The target is a DUF3870 domain-containing protein from Bacillota.

Target sequence: MDKRTLYITGEARTNMDNAITKIYGVFYMAFEVVEQTGEIVEVDCNATLELTRNFIRKLFLNHSILSESQFLEQEVSQRYYGSSGKAILAAYRDARQHYRQIVGQ

Starting nanobody, numbered sequentially along the chain: QVQLVESGGGLVQPGGSLRLSCAASGFTFSTFAMNWVRQPPGKGLEWVSGISASGNRTTYADSVEGRFTIIRDNDKKMVYLQMTSLKTEDTAVYYCARENVDADEYLDSGLEVEGQGTQVTVSS

Here is the predicted structure of the unmutated complex.
């Protein structure tokens, strides 16, 4: 069975002094999620370092954008010690809200 | 309706062990991450531990890491907290909690306590 997926983005405006927003003015995350469950099957962001993008992928892949939200936020808080941590949480929360609106929750 | 029923608390001496249980009903348990939170006497709620929906990843507060283990059984719809090397600072009412999901609004708080909790008292 092919699962239908959705492409959902979230953004954060952060203080302009971090490396992520210096290039683009805002931080963006893009999620591909299974429509019915919210399972994150792909995730990317506009961070400049491949290491950062890959680490963020490791944190989020294979979890539900909605029903595992506190778990994901704790993982970011406990494992990401860069100046962009607040931006990641804000962009994730924005994307989660978009998903909730789309699926009618 | 969502129900979370905690049990297994009690009085233990420092260095002792307890295993808390949480029976879940009223929602699709296997798709939610689950958490333990606690309320020490005279204090607010403190997050203790979390476990992913599949059970393949766990997280712990620094104060309990290495001493507590969170476990889930999706077939039985149960969450457990195995506590060892208990300290007097672990005295609290313990609650299990699931992710706060609200179709009408976005909430920043995250977790909501649903049950009555189970008392853990660590004392000589």

All structures and binding outcomes described here are computed predictions, and none comes from an experiment.

Round 1 applies T59→V and L107→G to the binder, and the pair is predicted to be strongly beneficial. Binder T59 lies against target F71 and E75, whereas valine keeps F71 and exchanges E75 for Q74 and Q78. Binder W47 also gains contact with target Q70, while position 107 stays peripheral. Replacing a hydroxyl with a methyl plausibly suits the neighbouring aromatic ring, although the two substitutions are not separated. This variant becomes the reference, the best design so far, on which subsequent substitutions are made.

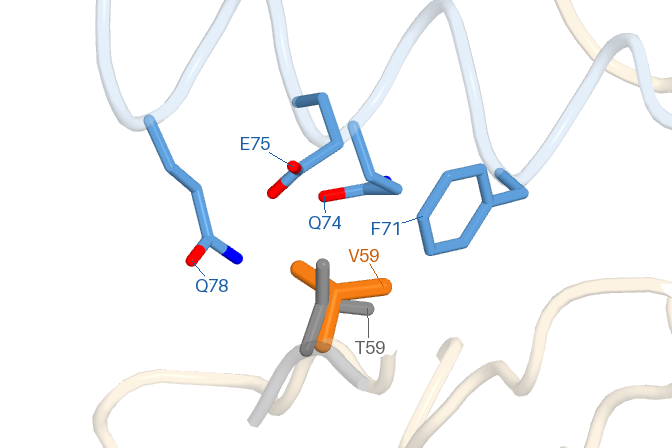
T59→V, with the old side chain in gray, the new one in orange and target F71, Q74, E75 and Q78 in blue. Throughout, dashed lines are the polar contacts of just the one model drawn; the text counts only contacts that most of the models share.

In round 2, V59→T with A103→S is predicted to be strongly deleterious. Threonine returns to target F71 and E75, giving up Q74 and Q78. Binder residue 103, previously at the margin, gains a backbone hydrogen bond to target R100. The reversal mirrors round 1 and suggests a preference for valine at 59. Neither substitution is kept.

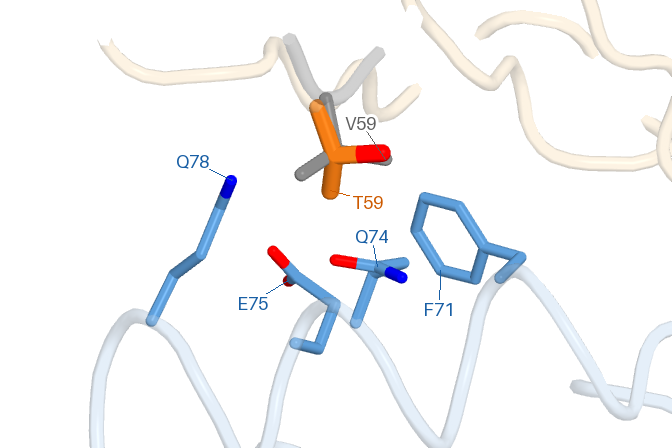
V59→T beside target F71, Q74, E75 and Q78.

Round 3 combines E99→K and V101→W, with a strongly deleterious predicted effect. In the reference, binder E99 lies along target residues S67 to Q70 and hydrogen-bonds to S69 and the Q70 backbone, while binder V101 rests on target L66. The variant cannot be placed reliably, so its contacts are unknown. Lysine cannot accept hydrogen bonds as a carboxylate does, and tryptophan may be too bulky beside L66.

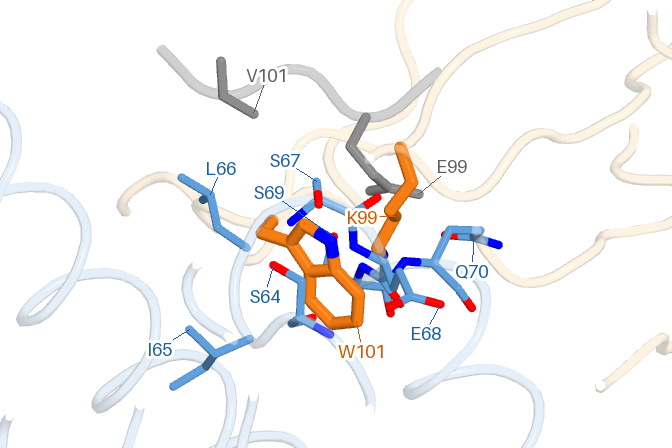
E99→K and V101→W overlaid on the reference pose, with target residues S64 to Q70.

The round 4 set, V59→T, V101→P, A103→S and D108→V, is predicted to be deleterious. Threonine again loses target Q78. Proline preserves the contact with target L66, the backbones of binder P101 and S103 bond to target R100 and R96 respectively, and binder V108 grazes target Q70. The penalty is smaller than in round 2, so the additions at 101 and 108 may together compensate in part.

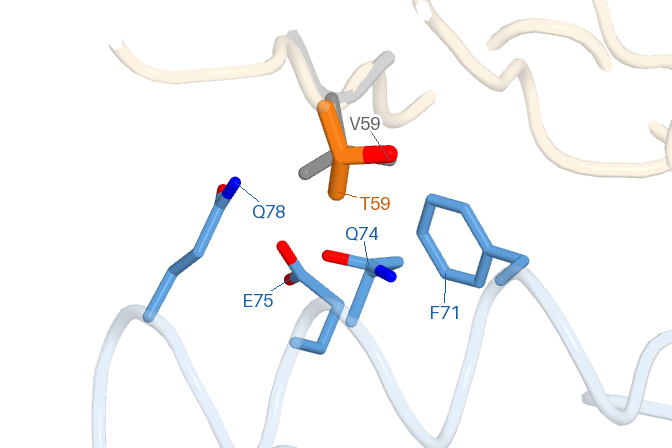
V59→T among target F71, Q74, E75 and Q78.

For A53→S and E99→M in round 5, the prediction is strongly deleterious, and no dependable binding mode emerges. Binder A53 normally sits against target E68 and bonds to it through the backbone, which serine could in principle also do. Methionine approximates the length of glutamate but lacks the oxygens that engage target S69 and Q70. As in round 3, loss of that carboxylate is a plausible cause, though not an isolated one.

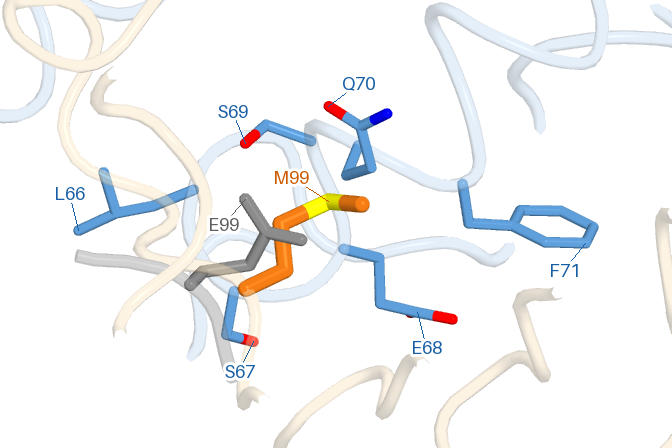
E99→M overlaid on the reference pose, with target residues L66 to F71.

Round 6 introduces F32→L and S52→T, which are predicted to be strongly deleterious. In the reference, binder F32 contacts target S67 and binder S52 contacts target F71; the variant's position is uncertain. Both changes are chemically modest, which suggests a close fit: leucine lacks the flat aromatic face, and threonine adds a methyl group where there may be little room.

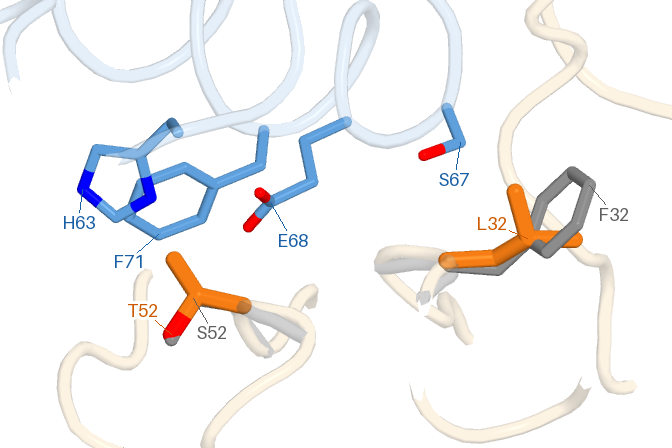
S52→T and F32→L overlaid on the reference pose, with target H63, S67, E68 and F71.

In round 7, A33→H, A53→G, V101→W and G107→W together are predicted to be strongly deleterious. Binder A33 pairs backbone to backbone with target S67, and both alanines touch target E68. No credible complex is obtained for the variant. Large rings at 33 and 101 could crowd the target's L66 to E68 loop, and glycine at 53 removes a contacting methyl, but the individual effects cannot be resolved.

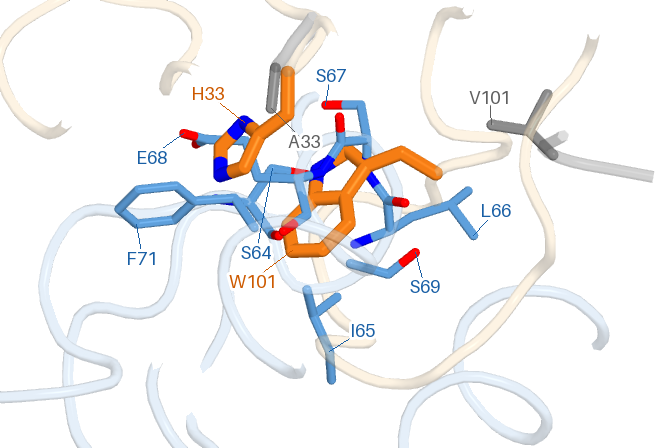
V101→W and A33→H overlaid on the reference pose, with target residues S64 to S69 and F71.

Round 8 makes G50→I, R57→I, V101→K and Y106→S, a combination predicted to be strongly deleterious. Binder R57 forms a salt bridge with target E75 and hydrogen-bonds to target H63 and the L59 backbone, none of which an isoleucine side chain can do. The other substitutions add bulk near target F71, put a charge beside L66 and remove the ring that meets Q97. With no reliable placement, any of these may contribute.

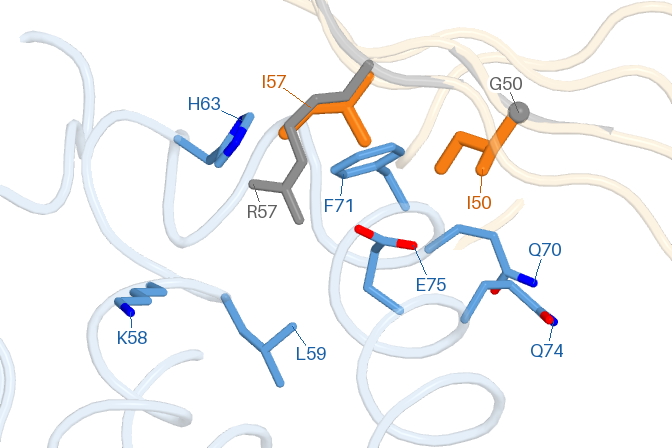
R57→I and G50→I overlaid on the reference pose, with target residues including L59, H63, F71 and E75.

R57→K and L111→I, in round 9, are predicted to be deleterious. Lysine retains target H63 and F71 but loses the salt bridge to E75 and the bond to the target's L59 backbone. Binder I111 contacts target Q70 as leucine does. The contacts suggest that positive charge alone is insufficient at 57, where the longer, branched end of arginine can span several partners.

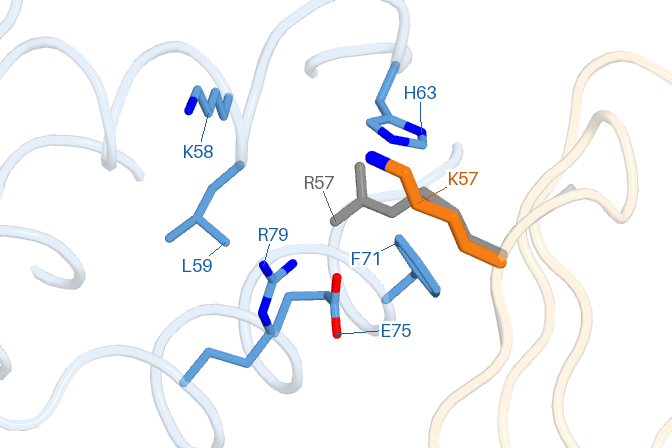
R57→K beside target K58, L59, H63, F71, E75 and R79.

Round 10 brings A33→S, I51→M, T58→S and A103→S, and the set is predicted to be beneficial. Binder S33 preserves the contacts with target S67 and E68, residues 51 and 58 still only skim target F71, and the S103 backbone bonds to target R100. Binder E99 shifts its bond with target S69 to that residue's backbone. A103→S also occurs in the deleterious rounds 2 and 4, so its added bond does not guarantee a gain. All four substitutions enter the reference.

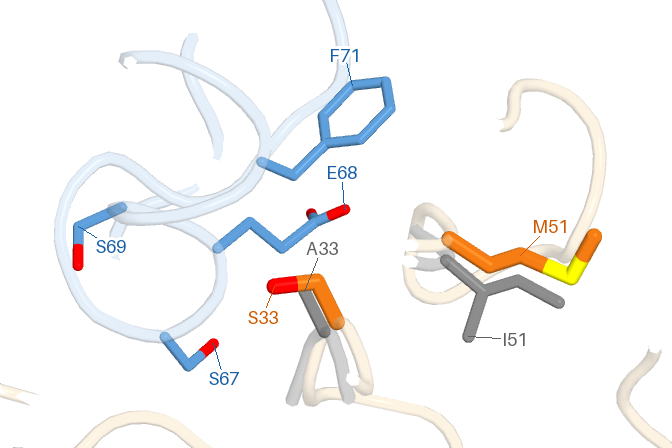
A33→S and I51→M beside target S67, E68, S69 and F71.

Against this new reference, S33→M with D104→R in round 11 is predicted to be strongly deleterious. Binder S33 holds its backbone against target S67, while binder D104 only brushes target Q97. The variant has no well-defined binding mode. Methionine may be too long for the close approach at 33, and arginine could be repelled by nearby target R100.

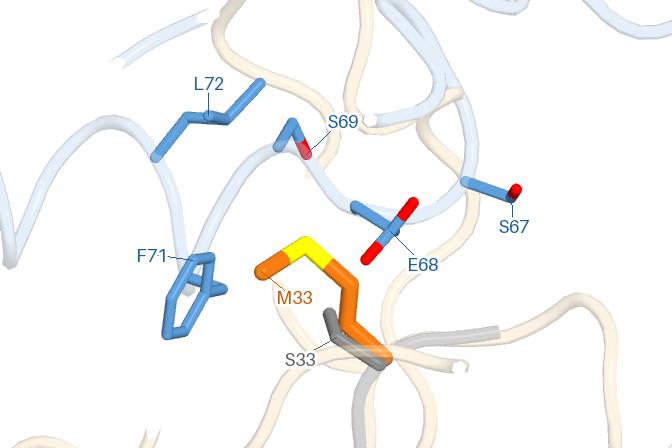
S33→M overlaid on the reference pose, with target S67, E68, S69, F71 and L72.

Round 12 pairs S33→G with S103→G, and the predicted effect is strongly deleterious. These serines bond to target S67 and R100 through backbone atoms that glycine also has, yet the complex is no longer modelled with confidence. Added flexibility may loosen both binder loops, and glycine at 33 leaves no side chain to meet target E68.

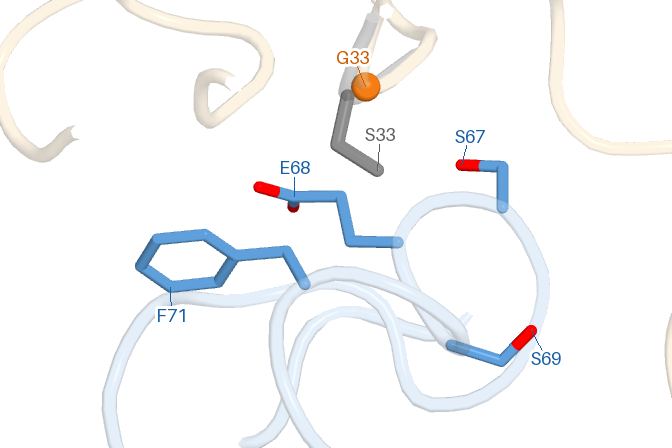
S33→G beside target S67, E68, S69 and F71.

In round 13, S33→N with S103→G is likewise predicted to be strongly deleterious, and the new contacts cannot be determined. Asparagine offers a polar side chain near target S67 and E68, but a larger one than serine. Because this round and the previous one share S103→G, that substitution could account for both results.

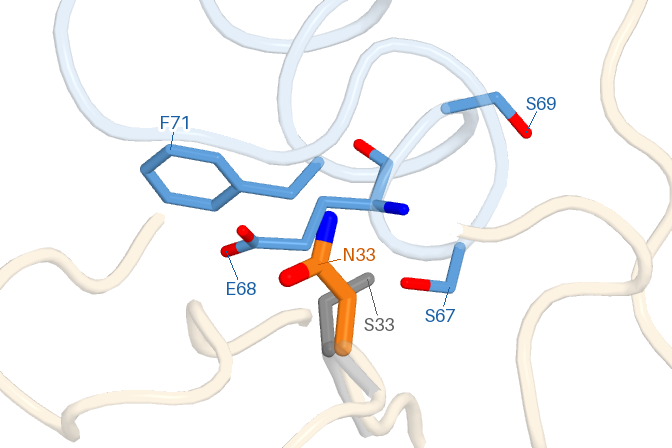
S33→N overlaid on the reference pose, with target S67, E68, S69 and F71.

M51→Y and D104→V are predicted to be deleterious in round 14. Both positions remain marginal, with 51 near target F71 and 104 moving from target Q97 toward R100. Elsewhere, binder S54 gains a bond to the target's N62 backbone, but binder V59 and E99 lose their close fit against target Q78 and Q70 respectively. The cost may therefore be indirect, through a shift in how the binder sits.

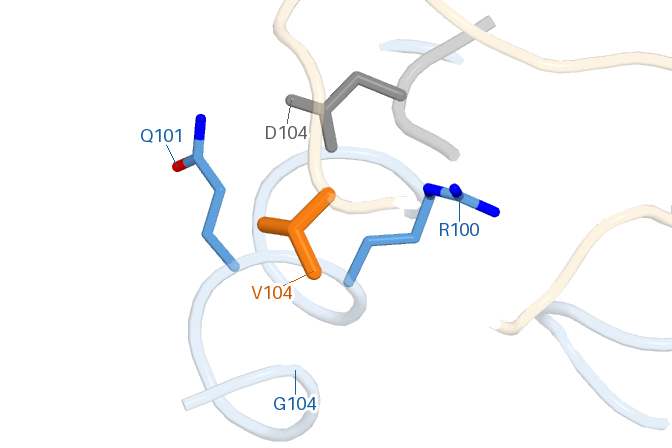
D104→V, with the old binder laid onto the new pose beside target R100, Q101 and G104.

Round 15 applies T31→Y, S33→V, S52→F and Y106→F, which are predicted to be strongly deleterious. In the reference, binder residues 31 and 33 bond to target S67, S52 meets target F71, and Y106 lightly touches target Q97. The variant cannot be positioned with any certainty. Enlarging three small residues at the interface could obstruct the approach, although a role for the lost tyrosine hydroxyl is not excluded.

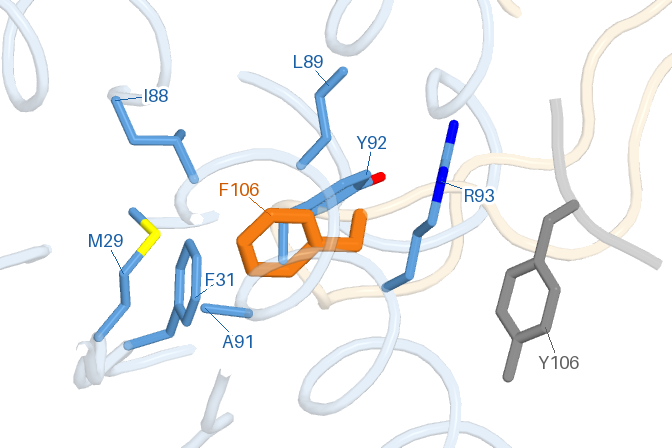
Y106→F overlaid on the reference pose, with target residues including L89, Y92 and R93.

The prediction for round 16, comprising S33→Y, R57→L, Y106→E and D108→Q, is strongly deleterious, with no trustworthy arrangement of the complex. Binder residues 106 and 108 have little or no contact beforehand, so the other two are the likelier causes. Tyrosine may crowd target S67 and E68, and leucine cannot reproduce arginine's polar bonds to target H63, E75 and the K58 and L59 backbones.

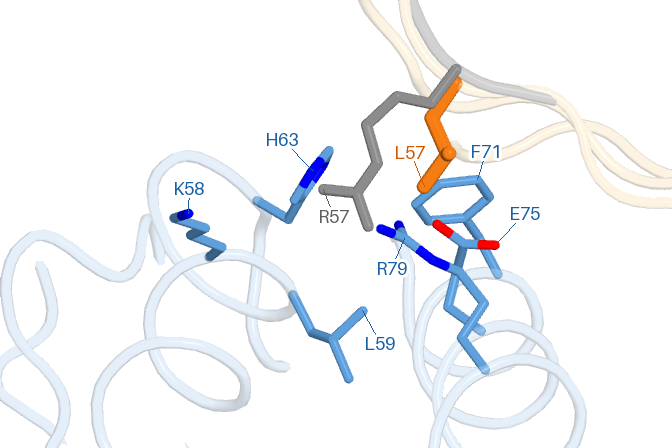
R57→L overlaid on the reference pose, with target K58, L59, H63, F71, E75 and R79.

In round 17, F32→N and D104→T are predicted to be strongly deleterious. Where binder F32 rests against target S67, asparagine makes only glancing contact with S67 and E68. Binder T104 gains a backbone bond to target Q97, and binder E99 switches from the backbone of target S69 to its side chain. Taken with round 6, this suggests that the aromatic ring at 32 matters, though it is never changed alone.

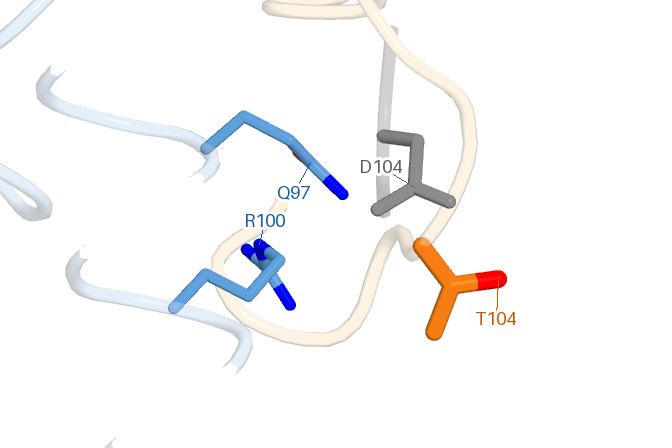
D104→T beside target Q97 and R100.

Round 18 makes T31→A and D108→V, a pair predicted to be beneficial. Alanine keeps the backbone bond to target S67, and valine lightly touches target Q70 where aspartate has no stable partner. New bonds run from the backbones of binder N100 and S103 to target R96, and from that of binder D102 to target R100, while binder E99 fits less closely against target Q70. Removing a charge may help this acidic binder loop settle against the target helix, but neither substitution is isolated. Both are kept.

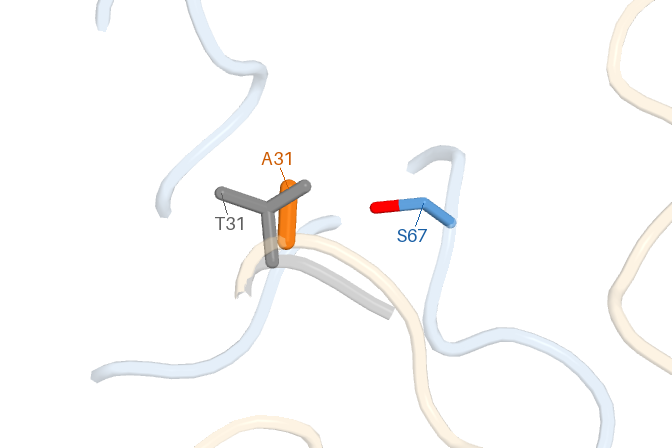
T31→A beside target S67.

The round 18 design is the best overall. It carries T31→A, A33→S, I51→M, T58→S, T59→V, A103→S, L107→G and D108→V, which together are predicted to be strongly beneficial relative to the start, and its interface is modelled with confidence.

Final sequence: QVQLVESGGGLVQPGGSLRLSCAASGFTFSAFSMNWVRQPPGKGLEWVSGMSASGNRSVYADSVEGRFTIIRDNDKKMVYLQMTSLKTEDTAVYYCARENVDSDEYGVSGLEVEGQGTQVTVSS

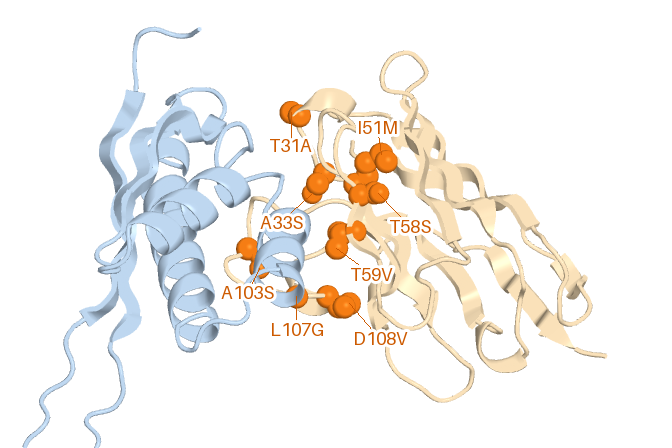
The final complex, with the target in pale blue, the binder in pale orange and side chains that differ from the start as orange spheres.

The predictions favor a binder that fits closely along target residues L66 to Q70. Binder positions 31, 33 and 53 bond there through their backbones and appear best kept small, with alanine or serine at 33. They are supported by an aromatic F32, a hydrogen-bond-accepting E99 and a compact nonpolar residue at 101. Around target F71, the favored binder residues are a small S52, a nonpolar V59 that also reaches target Q74 and Q78, and R57 for the salt bridge to target E75, with binder W47 and L111 covering target Q70. On the helix bearing target R96, Q97 and R100, the final design uses backbone bonds from binder residues 100 to 103 and a salt bridge from binder D104 to target R100.

The predictions disfavor variants with larger residues or glycine at binder position 33, added bulk at 52, threonine at 59, tryptophan or lysine at 101, glycine at 103, or replacements of F32, R57, E99 or D104. Since every round changes several residues at once, these position-specific preferences remain inferences.